Engineer: How does a nanobody grip a site made of exposed strand backbone, small side chains and scattered charges? The target is a PRC-barrel domain-containing protein from Halobaculum gomorrense.

Target sequence: MVRNFRAEDEGKRVMTADGDEIGTIEQTAGSTAHVKPAMNLSQSVRRRLGWAEEGEETYELRTSKVDDIGADEIRLKQNL

Starting nanobody: EVQLVESGGGLVQAGGSLRLSCVASGITLKNKVLAWYRQPPGNERDWVATITRAETDYADSVKGRFTVSRDNAKNTLYLQMNSLEPEDTATYYCWDLARNIWGQGTLVTVSS

Structure prediction before any mutation:
């Protein structure tokens, strides 16, 4: 299990295991972050993240979906 | 206009309990990701607790002592603080994660 998000993670790119950028971290609170979604995000990724519906609370990312928190990017688990 | 207003702070002795409230106007709190932060005197804001639609999450320093909850009928977020320690002394803020909206804060002072 990765660590909680920190303020230093704001601005990091969020990447799928396949290398697709899905957005950037805007705000963090413990194990939850709000993501600014990338343009042209695939529908299958949106569904797996729970981002298929519109709304500000839609773009939530939990650490449970994260494989690794790197210096410049956050990589998601393979099923995403 | 969206506004979050904290209340319930005050002076309490170590070992005591206190419940903070955060009343929202201009938005409904139901299903929102909300958090409590605290700022000890002379220090930066520290994350305390988060409530989502499905889960709650706590900083290690407060786990087992603090409980975050939400009353949708009153449009109010709560923080129940038990077994208070002097290190819990801080101004406590509620926060809407997605909207990046902060309340004005309520001061909690825990005396030894």
């Amino acid at each position: 299990m990765v660590r909680n998000f920190r303020a230093e993670d704001e601005g990091k790119r969020v990447m799928t295991a396949d290398g697709d950028e899905i957005g950037t971290i805007e705000q963090t609170a413990g194990s939850t972050a709000h993501v600014k979604p990338a343009m042209n995000l695939s529908q299958s990724v949106r569904r797996r993240l729970g981002w298929a519906e519109e709304g500000e609370e839609t773009y939530e990312l939990r650490t449970s979906k994260v494989d690794d928190i790197g210096a410049d990017e956050i990589r998601l688990k393979q099923n995403l | 206009e969206v506004q979050l207003v904290e209340s319930g702070g005050g002076l309490v002795q170590a070992g005591g309990s206190l419940r903070l409230s955060c009343v929202a106007s201009g938005i409904t709190l139901k299903n929102k990701v909300l958090a409590w932060y605290r700022q000890p005197p002379g220090n930066e804001r520290d994350w305390v607790a988060t409530i989502t639609r499905a889960e709650t999450d706590y900083a290690d320093s407060v786990k087992g002592r603090f409980t975050v909850s939400r009353d949708n009928a009153k449009n109010t977020l709560y923080l129940q603080m038990n077994s208070l320690e002097p290190e819990d002394t801080a101004t406590y803020y509620c926060w809407d994660l997605a909207r990046n909206i902060w309340g004005q804060g309520t001061l909690v002072t825990v005396s030894s």

Analyst: Every binding effect here is inferred by computation, not observed. Numbering runs sequentially along each chain, without an antibody scheme. The target offers a stretch from Gln27 to His34, flanked by Glu56, Glu57, Glu60 and Arg62. In the starting model, binder Tyr37, Thr50 and Asp57 hydrogen-bond to the backbone of that stretch, Trp47 lies against it, and CDR3 covers the area around target Gln27.

Engineer: What does Lys32→Arg do in the binder's CDR1?

Analyst: It ranks about level with the start, which remains the running best. Lysine only grazes target Glu57, whereas arginine lies against target Glu56 and forms a salt bridge. Binder Leu97 also picks up target Ala33, but these additions bring no clear advantage.

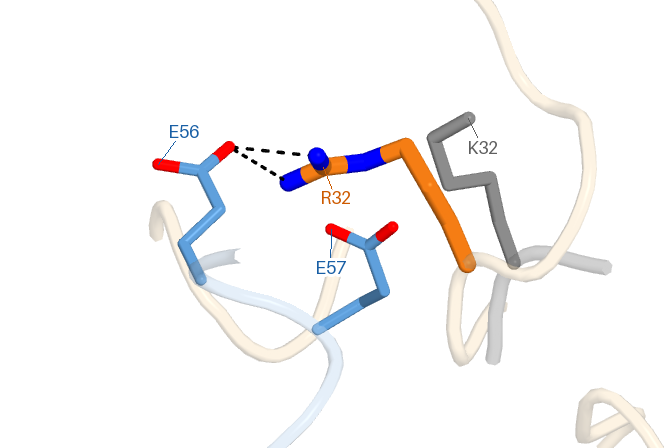
Lys32→Arg near target Glu56 and Glu57, with the old side chain gray, the new one orange and target residues blue. Each close-up shows one of several predicted models, with close polar atoms joined by dashes; only those that persist from model to model count as bonds in the text.

Engineer: And Leu97→Gln in CDR3?

Analyst: That variant ranks far lower, with no reliable pose. Leucine rests on target Gln27, Thr28 and His34 while its backbone hydrogen-bonds to Gln27. A polar amide is probably a poor substitute in that sheltered spot.

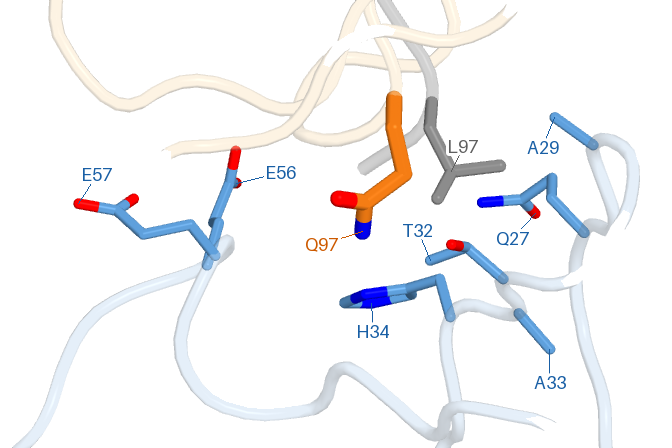
Leu97→Gln overlaid on the earlier pose, near target Gln27, Ala33 and His34.

Engineer: How about Val33→Arg with Ala35→Met, both in CDR1?

Analyst: Together they rank much lower, and the binder's placement becomes uncertain. Valine lightly touches target Thr32 and Glu60, and alanine just reaches target Ala29. Longer side chains may crowd the interface, though this pair cannot show which one matters.

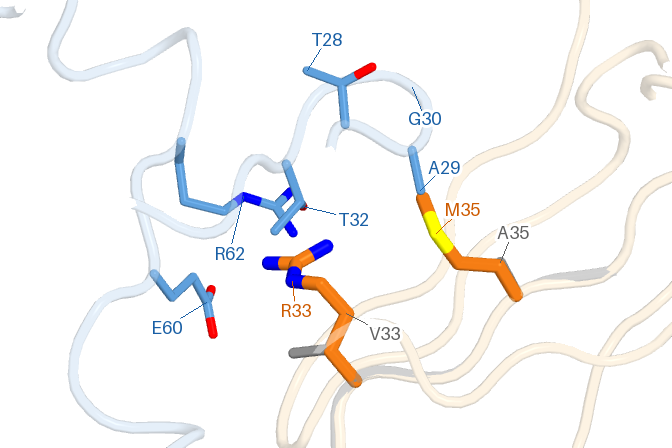
Val33→Arg and Ala35→Met overlaid on the earlier pose, near target Ala29, Thr32 and Glu60.

Engineer: What about Val33→Ile, Asp57→Glu and Ala98→Arg?

Analyst: The combination ranks far lower and yields no dependable complex. In the running best, CDR2's Asp57 hydrogen-bonds to target Ser31, including its backbone, and CDR3's Ala98 sits against target His34 and Glu56. Each replacement adds bulk, which could upset the fit, but none is isolated.

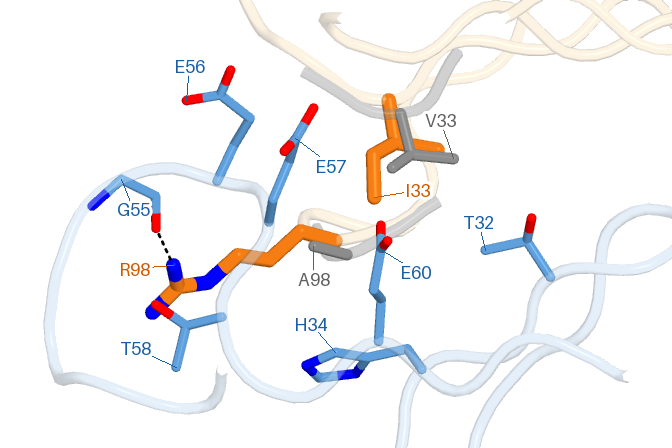
Ala98→Arg and Val33→Ile beside target Thr32, His34, Glu56 and Glu60.

Engineer: Suppose the only replacement is Ala98→Asn.

Analyst: It ranks lower. Asparagine contacts target Thr58 instead of His34 and Glu56, and binder Leu97 loses its backbone hydrogen bond to target Gln27. Binder Lys32 gains a salt bridge to target Glu56 and Leu97 reaches target Ala29, apparently too little to offset a shifted CDR3.

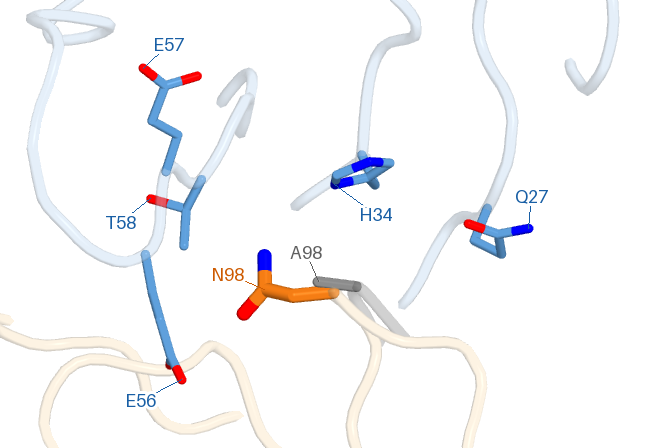
Ala98→Asn among target Gln27, His34, Glu56 and Thr58.

Engineer: How does Asp57→Asn fare?

Analyst: This one ranks lower too. Asparagine still hydrogen-bonds to target Ser31, but the bond to its backbone disappears, and binder Glu55 no longer leans on target Arg62. A carboxylate accepts hydrogen bonds through both oxygens, so it probably suits this turn better than an amide.

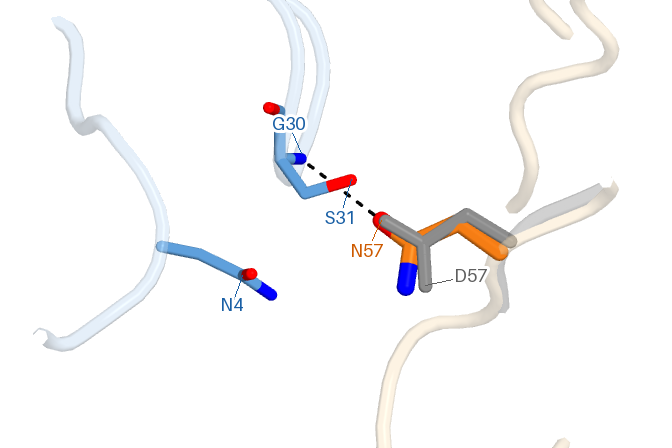
Asp57→Asn near target Asn4, Gly30 and Ser31.

Engineer: What comes of Asp57→Gly, Leu97→Ile and Ala98→Gly?

Analyst: The variant ranks far lower, without a trustworthy pose. The glycines remove the carboxylate that holds target Ser31 and the methyl against target His34, and may loosen both loops. The isoleucine's own effect cannot be separated out.

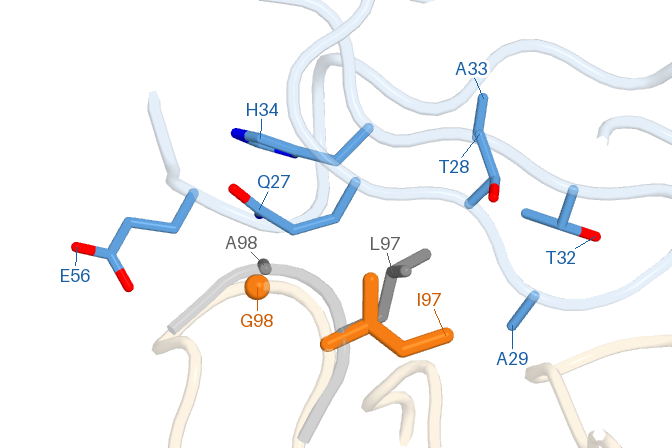
Leu97→Ile and Ala98→Gly overlaid on the earlier pose, near target Gln27, Thr28 and His34.

Engineer: And Trp95→Tyr with Leu97→Ile, both in CDR3?

Analyst: This pair ranks higher and becomes the running best. Tryptophan covers target Gln27, Thr28 and Ala29, while tyrosine merely brushes Gln27 and Thr28. Isoleucine keeps leucine's contacts, including the backbone hydrogen bond, and adds target Ala33. A smaller ring may let its branched neighbor settle closer, but the credit belongs to the pair.

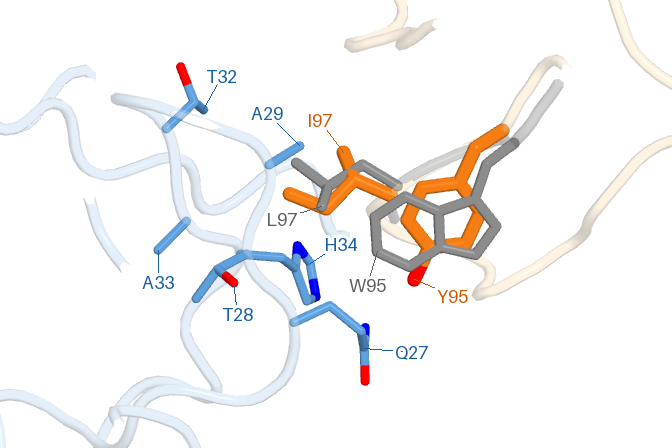
Leu97→Ile and Trp95→Tyr against target Gln27, Thr28, Ala29 and Ala33.

Engineer: From there, what do Ala54→Asp, Tyr95→His and Ala98→His do?

Analyst: They rank much lower. In CDR2, alanine's faint contact with target Arg62 gives way to an aspartate with no lasting partner, despite the opposite charges. Binder His95 only skims target Gln27, and His98 keeps alanine's contact with target His34. Binder Ile97 loses its backbone hydrogen bond to Gln27, which may contribute.

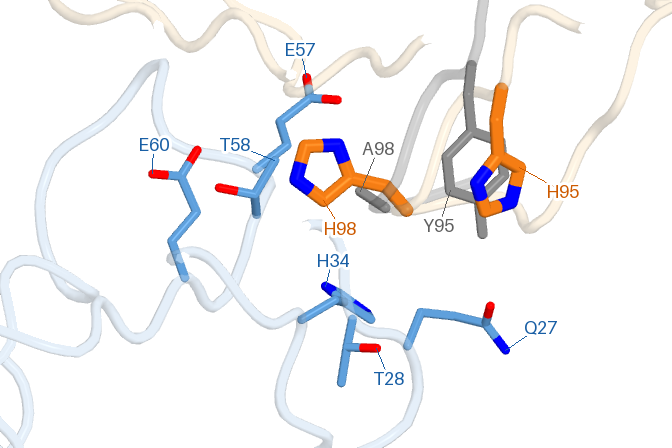
Ala98→His and Tyr95→His near target Gln27, Thr28 and His34.

Engineer: What about Leu29→Ile, Thr52→Ser and Ala98→Val?

Analyst: The variant ranks higher, and all three replacements carry forward. Binder position 29, in CDR1, has no steady contact either way. In CDR2, serine hydrogen-bonds to target Arg62, where threonine only grazes target Thr32 and Glu60. Valine extends alanine's contact from target His34 to Glu56. Binder Arg99 also gains a salt bridge to Glu56, and Lys32 meets target Glu57. Either the hydrogen bond or the fuller packing could explain the gain.

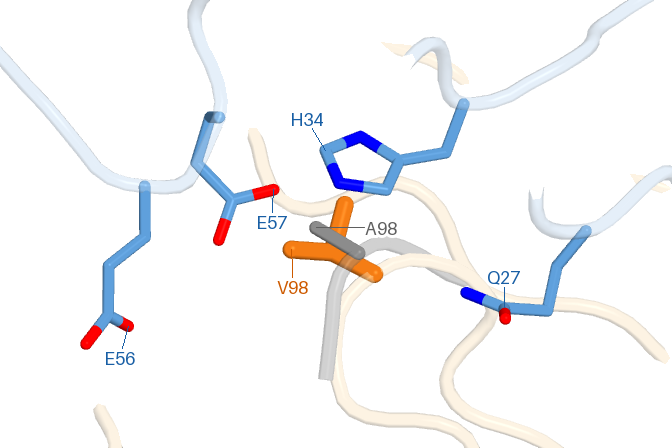
Ala98→Val beside target His34, Glu56 and Glu57.

Engineer: How does Arg53→Phe in CDR2 compare?

Analyst: It ranks far lower. Arginine lightly touches target Glu57 and Glu60, and phenylalanine holds no steady contact. So small a contact loss hardly explains the drop, though positive charge near those acids may matter at a distance.

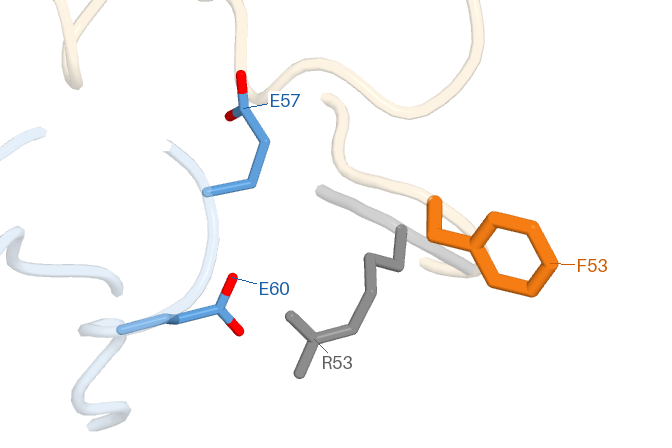
Arg53→Phe near target Glu57 and Glu60.

Engineer: And Ala35→Thr with Ile97→Phe?

Analyst: The pair ranks much lower, with no convincing placement. Alanine sits by target Ala29, and isoleucine fits against target Gln27, Thr28, Ala33 and His34. Either larger side chain might push the strand away.

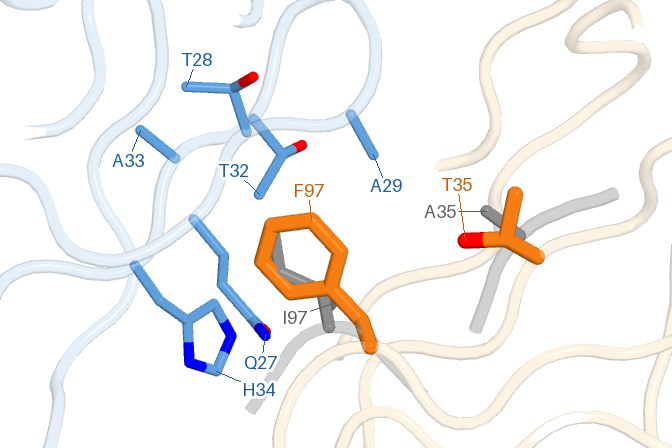
Ile97→Phe and Ala35→Thr near target Gln27, Ala29, Ala33 and His34.

Engineer: What does Lys32→Arg do in the present background?

Analyst: Here it ranks higher and joins the running best. Lysine's contact with target Glu57 becomes arginine's salt bridge with target Glu56. Binder Val33 now rests on target Thr32 and Glu60, although binder Arg99 gives up a salt bridge to Glu57. Arginine reaches Glu56 in the starting background too, without benefit, so its value seems to depend on the surrounding residues.

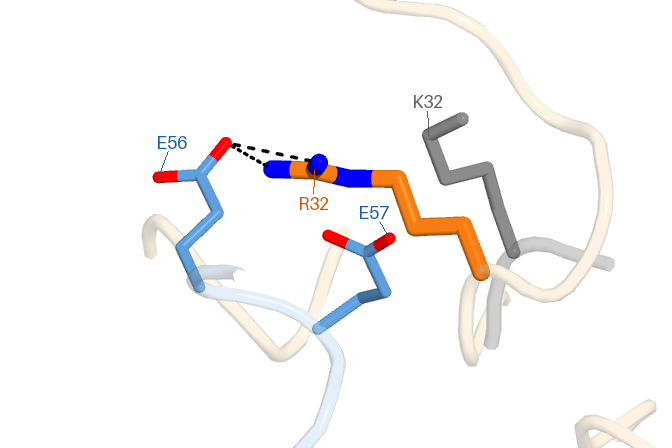
Lys32→Arg beside target Glu56 and Glu57.

Engineer: And Asp57→Asn in this background?

Analyst: It ranks far lower, and no reliable pose emerges. Aspartate's hydrogen bonding to target Ser31 is again at stake. The amide fares worse in both backgrounds, which suggests that the carboxylate itself matters.

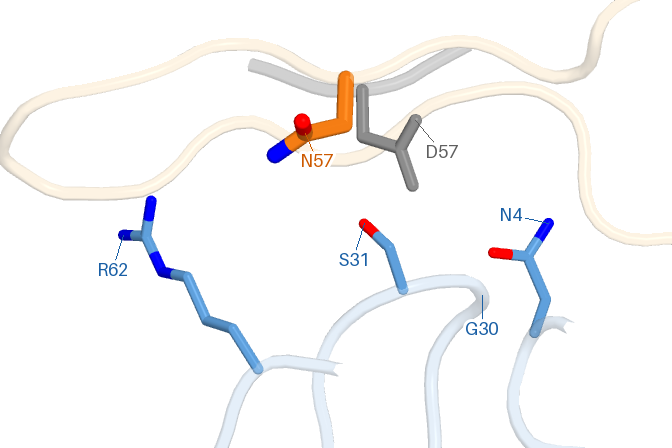
Asp57→Asn near target Gly30, Ser31 and Arg62.

Engineer: What happens with Thr50→Val, Arg99→Gly and Asn100→Thr?

Analyst: That set ranks much lower. In CDR2, valine lacks the hydroxyl that bonds to the backbone of target Ala29. In CDR3, glycine loses the salt bridge to target Glu56, and threonine scarcely reaches target Gln27, where asparagine rests. Binder Asp57 presses on target Ser31 but loses its backbone, while Arg32's salt bridge and Ile97's backbone bond also go. The polar network seems to unravel, with no single cause identifiable.

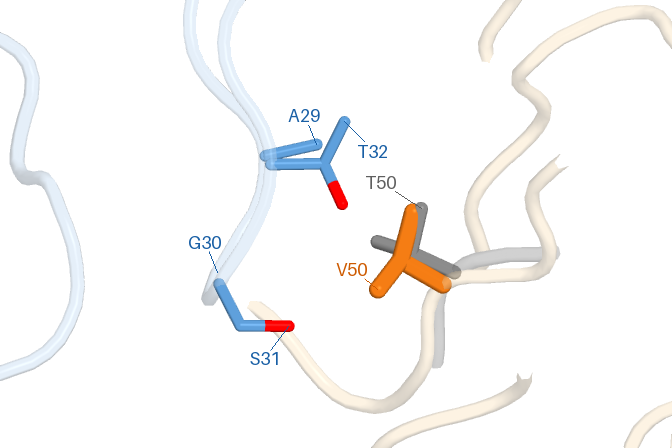
Thr50→Val near target Ala29, Ser31 and Thr32.

Engineer: How about Arg32→Lys, Ile97→Leu and Val98→Lys?

Analyst: The result ranks lower. Binder Lys32 drops the salt bridge to target Glu56, and binder Val33 leaves target Thr32. Leucine keeps isoleucine's contacts and adds Thr32. Lys98 stays on target His34 and gains a backbone hydrogen bond to target Gln27, but gives up valine's contact with target Glu56 and Glu57. Losing hold of that acidic loop plausibly outweighs the additions.

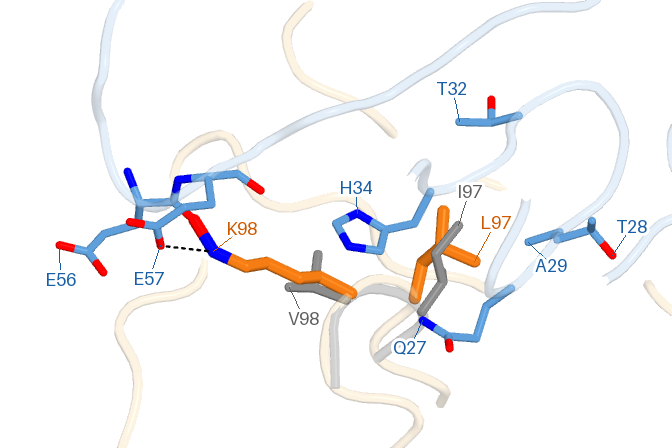
Ile97→Leu and Val98→Lys among target Gln27, His34, Glu56 and Glu57.

Engineer: What does Ala35→Met do alone?

Analyst: It ranks far lower, leaving the pose unresolved. Alanine only just touches target Ala29, yet that need not mean there is spare room. Methionine probably overfills the space between the binder's sheet and the target's turn.

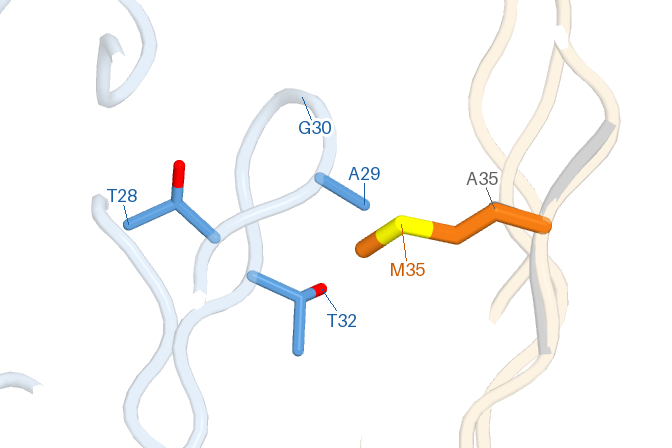
Ala35→Met overlaid on the earlier pose, near target Thr28, Ala29 and Gly30.

Engineer: And Ser52→Thr, Arg53→Ser and Val98→Lys?

Analyst: These rank much lower, with no credible complex. In the running best, Ser52 hydrogen-bonds to target Arg62, Arg53 lies against target Glu60, and Val98 covers target His34, Glu56 and Glu57. Disturbing them together may be too much, but their shares are unknown.

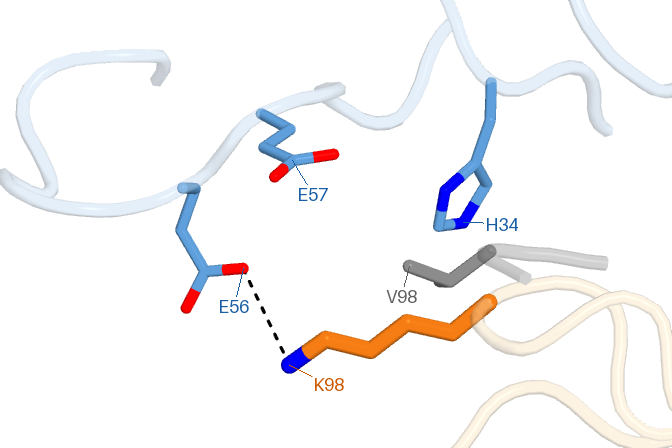
Val98→Lys near target His34, Glu56 and Glu57.

Engineer: Which design comes out best overall?

Analyst: The one carrying Leu29→Ile, Lys32→Arg, Thr52→Ser, Trp95→Tyr, Leu97→Ile and Ala98→Val. It ranks far higher than the start, and its interface is predicted with confidence.

Final nanobody: EVQLVESGGGLVQAGGSLRLSCVASGITIKNRVLAWYRQPPGNERDWVATISRAETDYADSVKGRFTVSRDNAKNTLYLQMNSLEPEDTATYYCYDIVRNIWGQGTLVTVSS

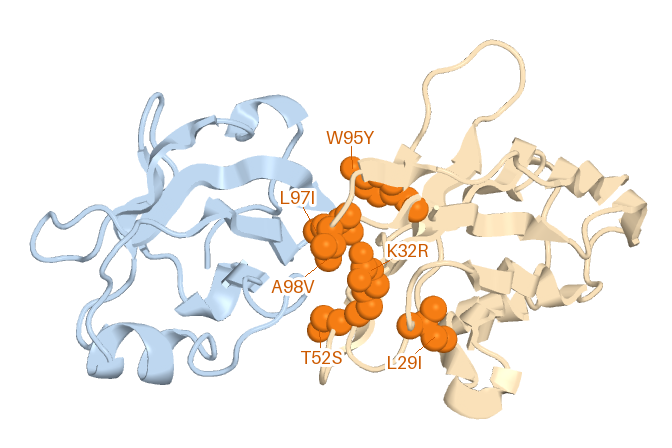
The whole final complex, with the target pale blue, the binder pale orange and side chains that differ from the start as orange spheres.

Engineer: So what does this target want from a binder?

Analyst: The predictions favor hydrogen bonding along the target's exposed backbone: binder Tyr37 to Thr28, Thr50 to Ala29, Asp57 to Ser31, and the backbone of position 97 to Gln27. Binder Trp47 covers target Ala29 and Gly30, though it and Tyr37 are never varied. Packing favors compact aliphatic side chains, with Ile97 and Val98 around target His34, Val33 against target Thr32, and a small Ala35. Tyr95 does well when paired with Ile97.

At the edges, the predictions favor complementary charges. Binder Arg32 and Arg99 meet target Glu56, Arg53 lies by target Glu60, and Glu55 and Ser52 engage target Arg62. They disfavor methionine at binder position 35, phenylalanine at 53, glutamine at 97 and asparagine at 57 or 98, each of which ranks lower on its own. An added salt bridge does not guarantee a gain, so the safer predicted route keeps the backbone hydrogen bonds and close fit intact.